A tyrosine on one strand of the target lies against a cluster of antibody side chains. The target is a winged helix-turn-helix domain-containing protein from Pseudomonas, and the binder is an antibody Fv. All structures and binding outcomes here are computed, not measured.

Target: MTRHSSTEQDRKMSEALRNGPVSTIEAAKNLDIVQPPNTIRRLRKKGHEIRTYWTHQSTEPGRPPHRVAKYILMREAS

Starting binder: VH: QVQLVQSGAEVKKPGASVKVSCKASGYLSTEPFYNWMRQAPGQGLEWMGWILVEAGIAKYADKFQGRVTFTLDTSISTAYMELSRLRSDDTAVYYCARTPDDTLILYYWGQGTLVTVSS VL: DVVMTQSPLSLPVTLGQPASISCRSSQSLVYSKGDILLHWYLQKPGQSPQLLIYKVSNRASGVPDRFSGSGSGTDFTLKISRVEAEDVGVYYCMQTIRMTITFGQGTKLEIK

Predicted structure:
Amino acid sequence: MTRHSSTEQDRKMSEALRNGPVSTIEAAKNLDIVQPPNTIRRLRKKGHEIRTYWTHQSTEPGRPPHRVAKYILMREAS
Amino acid sequence: QVQLVQSGAEVKKPGASVKVSCKASGYLSTEPFYNWMRQAPGQGLEWMGWILVEAGIAKYADKFQGRVTFTLDTSISTAYMELSRLRSDDTAVYYCARTPDDTLILYYWGQGTLVTVSS
Amino acid sequence: DVVMTQSPLSLPVTLGQPASISCRSSQSLVYSKGDILLHWYLQKPGQSPQLLIYKVSNRASGVPDRFSGSGSGTDFTLKISRVEAEDVGVYYCMQTIRMTITFGQGTKLEIK
């Protein structure tokens, strides 16, 4: 299984979401998820209840914080 | 100085509702989660759920789903827990706590609010 | 649902002697980057619970070094090397995996 397959990305994201909120930065950097919004769309289609909210996070030293999407799992699919 | 200050004790009749407040001060007013717990007399601690301040999103423990509501008034750094259709076995001390992240480690607890439900 | 099982539930101890409390979870408590989300609280008589140990083995601020924690993904231990009178109260283990919280039943520590 490649690290970029949609099946592997969905597995990694769902596992991470079970342990807490995951930002788009964390998904890309720590989980090798190419397009986090697409991964979330697939997980929602499977029946997971996932909410999105926005927070501010510094991405580089000396630059103003950016708005970053963060995902939180409210209920797993049955 | 950081503190979580809860509203005072309450006496309620079965079938009523109760609303407990929890006011955060100092840097605790910026932490993202409030958690709510309760403890019946002589019993252990029980988690009721959390609310995420930024989004107003709440998660309730299954036992309380449908009877408990968490709300916020961010202008005064205060969270509320409302429990409806009270029964005598809801008699307990109710606690709030805040935590800085999704590890939910409860570093600071409020002083507790005794709610007595009796006919 | 994660079930936390504590033993013993009652722990009479002679002053100056060691004490040990066990906590077992029904599921692994391993979090991202290998942190283990098992924590210990002490509730002294008439007080709110206070954090003793977080993430298995890290002492909270102000907690004496006679308190130590250890364990692995499902089996955990809190040890007090020399029990003092101020240690009386109820000890709870607490898990926080998957944004949920479960407490153990509590262990009441009393001086014999």

That tyrosine, Y53, meets heavy CDR-H2, as do I72 and M74, while the light chain covers R18 through P21. Binder residues are always marked heavy or light, and unmarked residues belong to the target. Numbering is sequential along each chain.

## Heavy L52E

Problem: Would you keep the heavy L52E variant or drop it?

Solution: Drop it; predicted binding suffers. Heavy L52 rests against Y53, and a charged glutamate probably suits that ring less well. The variant's placement is too uncertain to reveal its contacts.

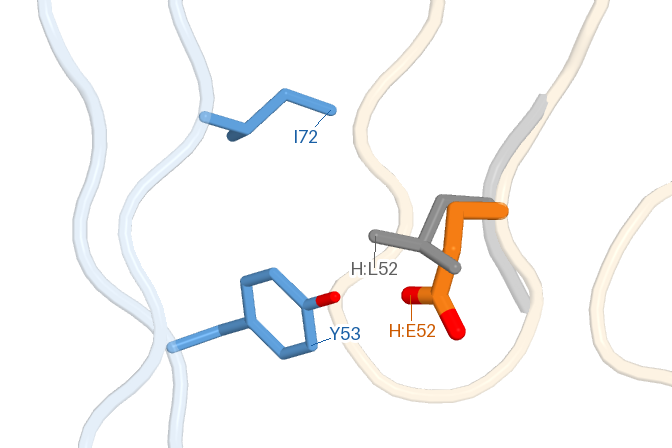
Heavy L52E laid onto the earlier pose near Y53 and I72, with the old side chain gray, the new one orange and target residues blue. In every panel, a dashed line is a polar contact in that particular model; the text goes by what most predictions agree on, which may be fewer bonds.

## Light Y31S

Problem: Would light Y31S bind any differently from the running best?

Solution: Yes, far more strongly in the prediction, and it becomes the running best. Tyrosine leans on N19, whereas serine only grazes it. The smaller residue may let its neighbors approach: light S32 now meets E15 and hydrogen-bonds to N19, and light K33 also reaches N19. Contacts with G20 and P21 are lost elsewhere.

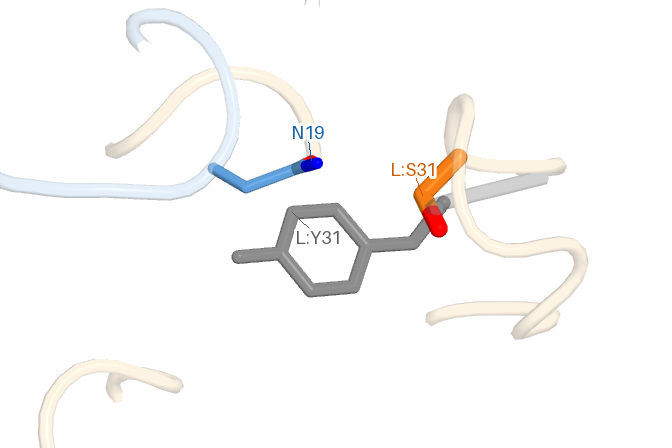
Light Y31S beside N19, with the old binder laid onto the new pose.

## Heavy I57T

Problem: After heavy I57T, does the binder bind more or less avidly?

Solution: Far less avidly, the prediction suggests. Isoleucine spans R51, Y53 and M74; threonine keeps M74 and hydrogen-bonds to R51. The pose shifts, and despite new salt bridges elsewhere, CDR-H2 loses interactions with Y53 and K70. This spot seems to need more hydrophobic bulk.

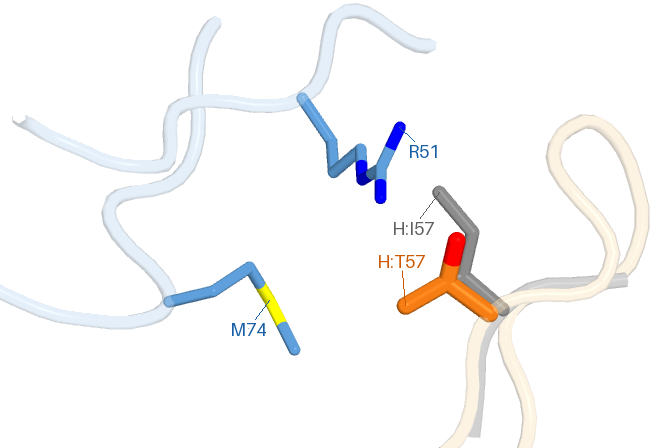
Heavy I57T near R51 and M74, with the old binder laid onto the new pose.

## Heavy E54G and light K33S

Problem: Do heavy E54G and light K33S strengthen the binder's hold?

Solution: No, modelled binding weakens. Glycine gives up the glutamate's Y53 contacts and K70 salt bridge, and serine loses the lysine's contact with N19. Heavy E31 picks up T55 and K70, apparently without compensating. Either mutation could be responsible.

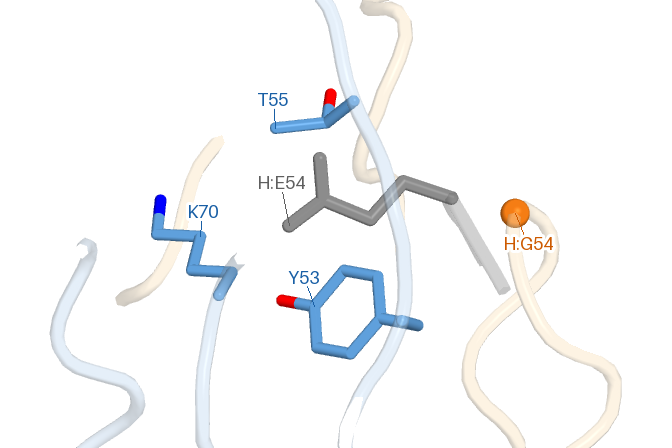
Heavy E54G with Y53, T55 and K70.

## Heavy P100K

Problem: Would you keep heavy P100K or drop it?

Solution: Keep it; predicted binding improves, so it joins the running best. Neither residue at this CDR-H3 position steadily touches the target, so contacts do not explain the gain.

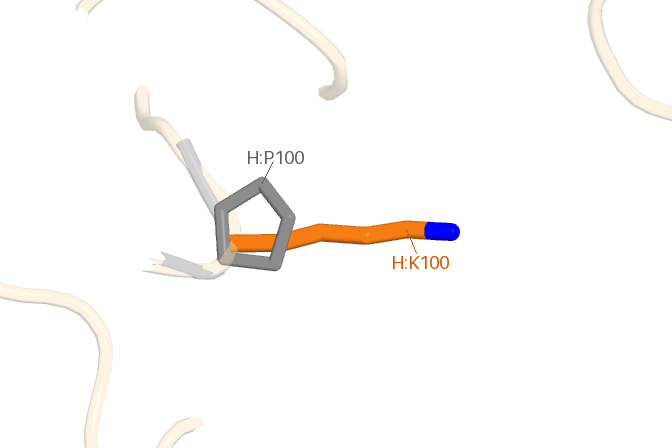
Heavy P100K, with no target residue close enough to draw.

## Heavy E54R and light S31E

Problem: Would heavy E54R with light S31E bind any differently?

Solution: Yes, more weakly, as modelled. Arginine lies against Y53 and T55 but loses the Y53 hydrogen bond and cannot pair with positive K70. Light E31 hydrogen-bonds to N19, yet other interactions vanish, including light R98's salt bridge to E76. The two effects cannot be separated.

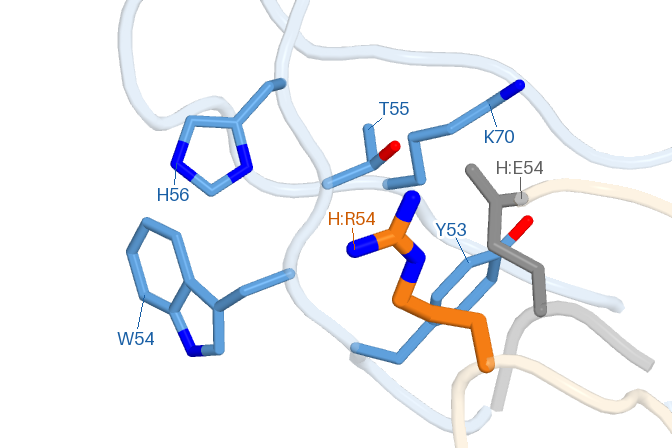
Heavy E54R with Y53, T55 and K70.

## Light S32N

Problem: After light S32N, is binding more or less avid?

Solution: Less avid, by prediction. Asparagine keeps E15 and adds A16 on the target helix, but loses serine's hydrogen bond to N19. That bond may matter more than the added contact.

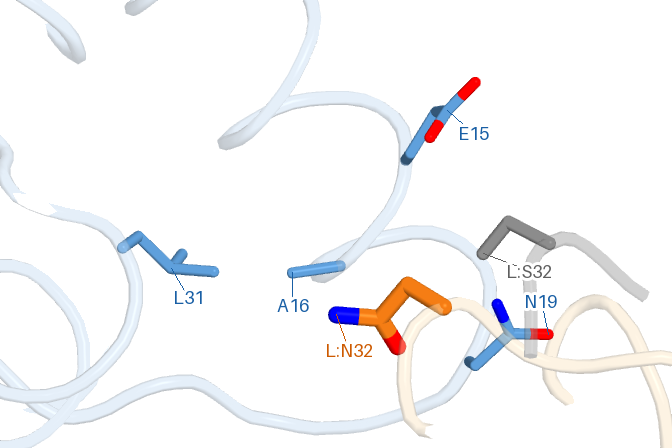
Light S32N with E15, A16 and N19.

## Light K33T

Problem: Does light K33T strengthen the hold on the target?

Solution: No, computed binding gets weaker. In the running best this CDR-L1 lysine only brushes N19, and threonine does likewise, leaving the loss unexplained.

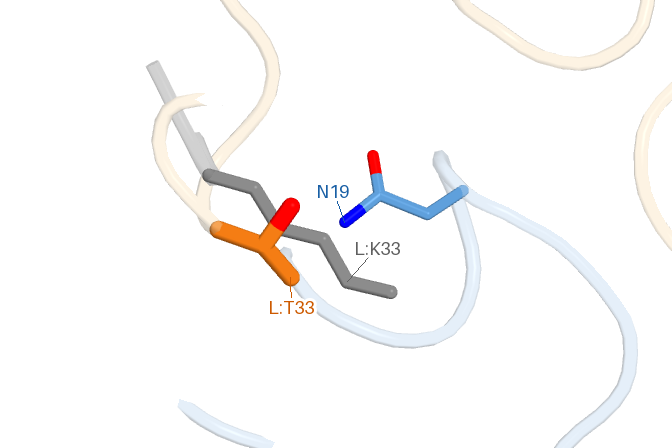
Light K33T beside N19.

## Heavy L52P and heavy D102L

Problem: Would you keep a variant with heavy L52P and heavy D102L?

Solution: Drop it; predicted binding suffers greatly. Proline loses Y53 and scarcely reaches I72, while the new CDR-H3 leucine settles against P21. The E76 salt bridge also goes. Lost packing on Y53 is a plausible cause, though this pair cannot establish it.

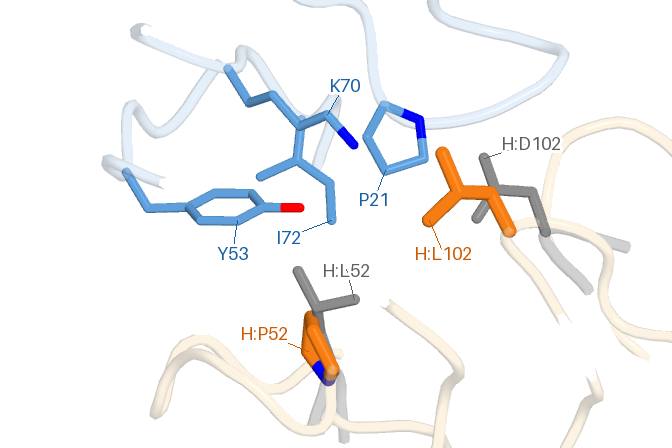
Heavy L52P and heavy D102L with P21, Y53, K70 and I72.

## Heavy A55R

Problem: Would heavy A55R bind differently from the running best?

Solution: Yes, it is expected to bind far more weakly. Both residues touch Y53, but heavy E54 stops nestling against that ring and light R98 loses E76. A long, charged side chain may disturb the fit that alanine allows.

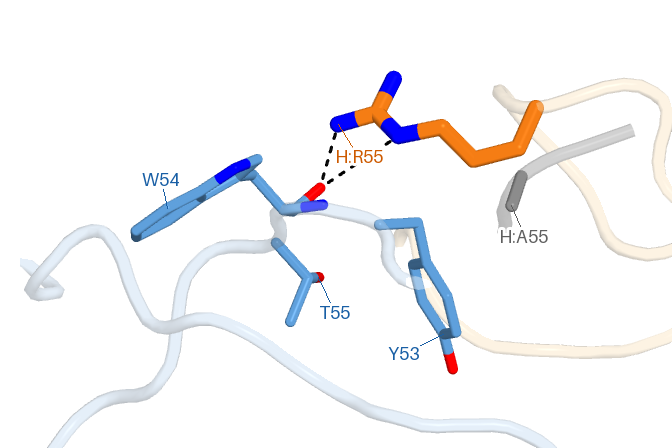
Heavy A55R with Y53, W54 and T55.

## Heavy P32G and light S32Y

Problem: After heavy P32G and light S32Y, does the binder bind more or less avidly?

Solution: More avidly, the prediction suggests, and both enter the running best. Tyrosine extends serine's E15 contact across A16 and L31, with a backbone hydrogen bond to N19. Heavy position 32 makes no lasting contact either way. Broader helix coverage may help, but neither mutation is tested alone.

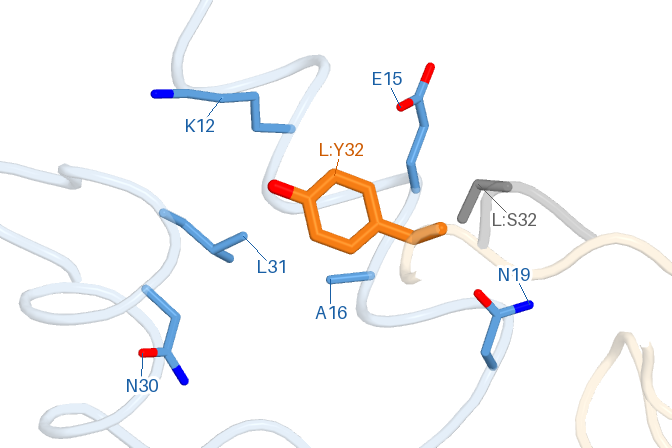
Light S32Y with the target's E15, A16, N19 and L31.

## Heavy D102L

Problem: Does heavy D102L alone strengthen the binder's hold?

Solution: No, predicted binding stays roughly level, and the running best stands. Leucine keeps P21 but forfeits a K70 salt bridge, which seems dispensable. This points toward heavy L52P in the earlier pair, although the background has changed.

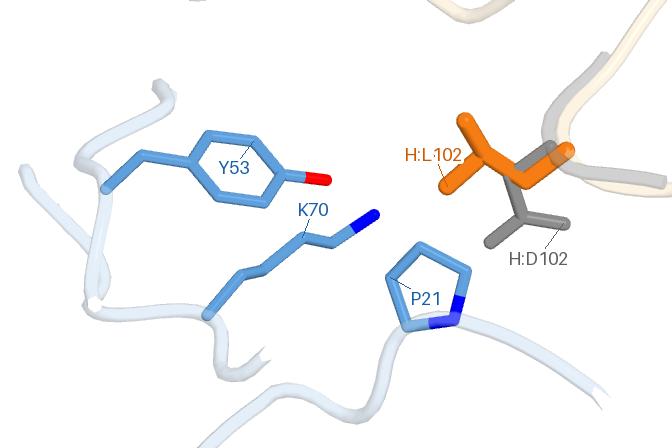
Heavy D102L with P21, Y53 and K70.

## Heavy F33L

Problem: Would you keep heavy F33L or drop it?

Solution: Either way; computed binding hardly shifts, and phenylalanine stays. Leucine loses this CDR-H1 ring's contacts with P21 and I72, while heavy E54 settles against T55, perhaps compensating.

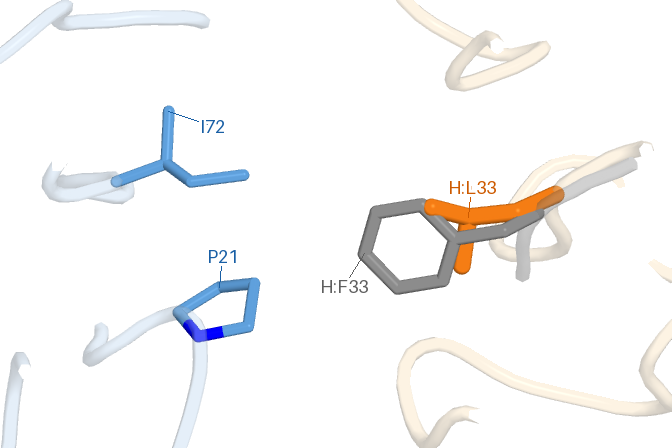
Heavy F33L with P21 and I72.

## Heavy E31G and heavy I57L

Problem: Would heavy E31G with heavy I57L bind any differently?

Solution: No, essentially no differently as modelled, and neither is carried forward. Glycine removes a glancing K70 contact. Leucine retains only R51 of isoleucine's partners, but unlike threonine it preserves hydrophobic bulk, which may suffice.

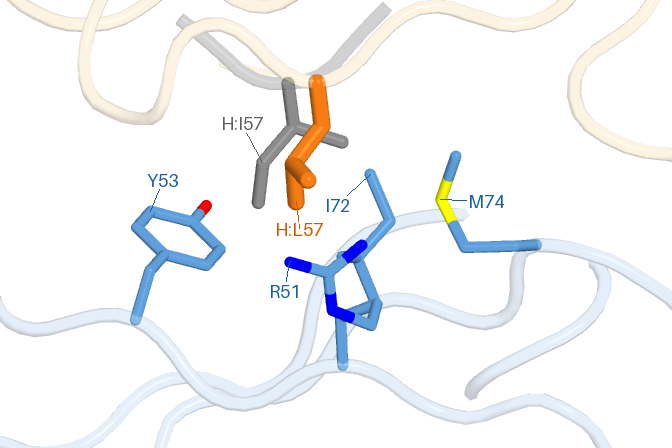
Heavy I57L with R51, Y53, I72 and M74.

## Light S31H

Problem: After light S31H, is binding more or less avid?

Solution: Less avid, by prediction. Both residues contact N19, but light Y32 and light I97 lose their backbone hydrogen bonds to it, and light M99 leaves P21. Light R98 gains a backbone bond to R18. As with tyrosine, bulk here seems to displace neighbors.

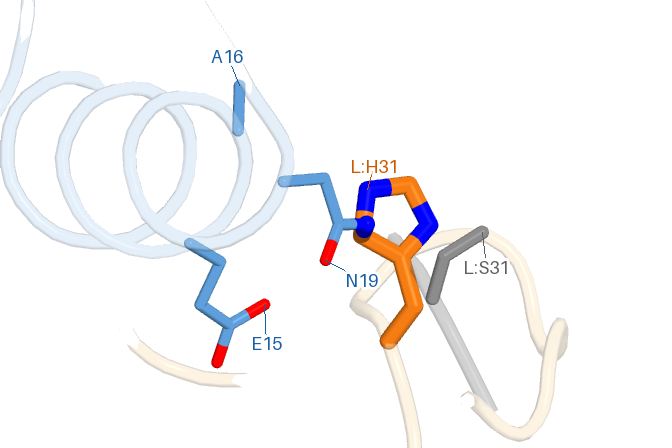
Light S31H with E15, A16 and N19.

## Light R98S

Problem: Does light R98S strengthen the hold on the target?

Solution: No, modelled binding stays about where it was, and arginine remains. Serine in this CDR-L3 position removes both the E76 salt bridge and a like charge near R18, effects that may cancel. Light Y32 also reaches K12.

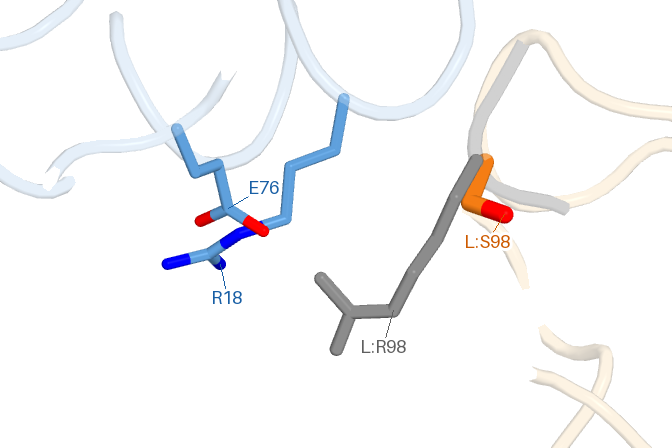
Light R98S with R18 and E76.

## Heavy E31D and light Y32H

Problem: Would you keep heavy E31D with light Y32H?

Solution: Either way; predicted binding is similar, so the running best stands. Aspartate loses a faint K70 contact. Histidine gives up target L31 but keeps E15, A16 and the backbone bond to N19, adding another hydrogen bond there. Either ring appears to fit.

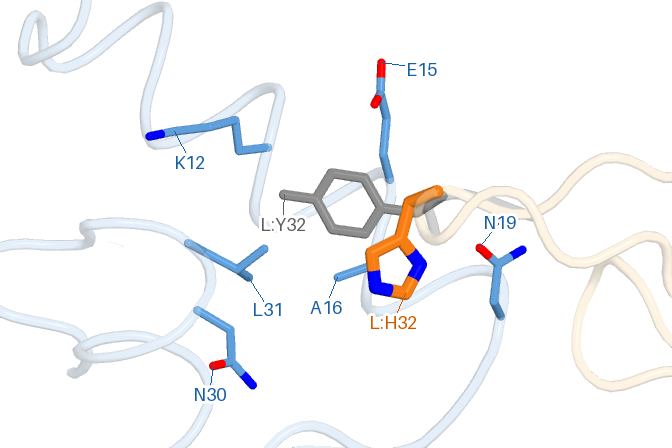
Light Y32H with the target's E15, A16, N19 and L31.

## Heavy A58T and light L37F

Problem: Would heavy A58T with light L37F change binding?

Solution: No, the prediction is essentially unchanged, and neither is adopted. Threonine skims M74 as alanine does, and phenylalanine only just reaches N19, where leucine has no stable contact. Both seem peripheral.

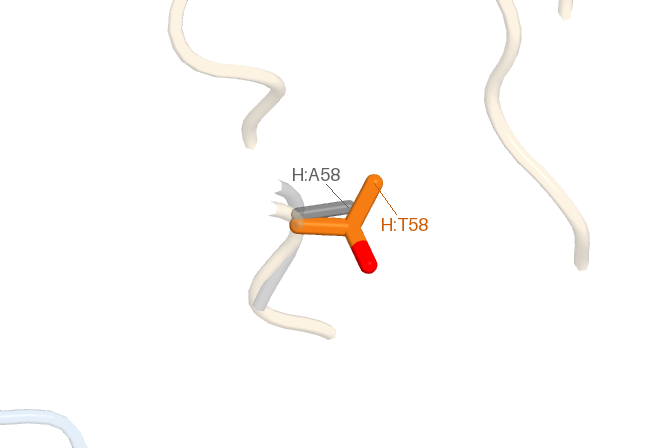
Heavy A58T, with no target residue drawn.

## What the target wants

The best design overall carries light Y31S, light S32Y, heavy P32G and heavy P100K, and is predicted to bind far better than the start.

Final binder: VH: QVQLVQSGAEVKKPGASVKVSCKASGYLSTEGFYNWMRQAPGQGLEWMGWILVEAGIAKYADKFQGRVTFTLDTSISTAYMELSRLRSDDTAVYYCARTKDDTLILYYWGQGTLVTVSS VL: DVVMTQSPLSLPVTLGQPASISCRSSQSLVSYKGDILLHWYLQKPGQSPQLLIYKVSNRASGVPDRFSGSGSGTDFTLKISRVEAEDVGVYYCMQTIRMTITFGQGTKLEIK

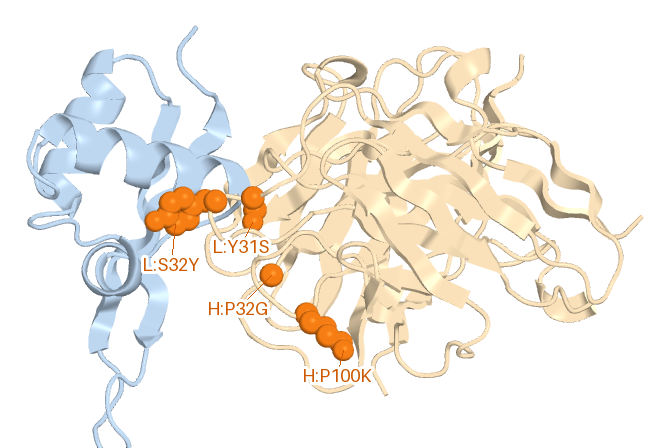
The final complex, target pale blue and binder pale orange, with side chains that differ from the start as orange spheres.

On the target strands, the predictions favor hydrophobic CDR-H2 contacts around Y53: leucine at heavy 52, small alanine at heavy 55, and isoleucine or leucine at heavy 57. Heavy E54 looks worth keeping, though it is only changed in pairs. Heavy W50 and heavy K59 contact the I72 and M74 patch, and light M99 covers N19 through P21, but all three are untested.

At the helix, the predictions favor small serine at light 31, a ring at light 32 and preserved hydrogen bonds to N19. They also prefer lysine at light 33 and heavy 100, for reasons the contacts leave open, while heavy 33, heavy 102 and light 98 tolerate the replacements tried. They disfavor bulk at light 31, asparagine at light 32, glutamate and probably proline at heavy 52, arginine at heavy 55, and threonine at heavy 57.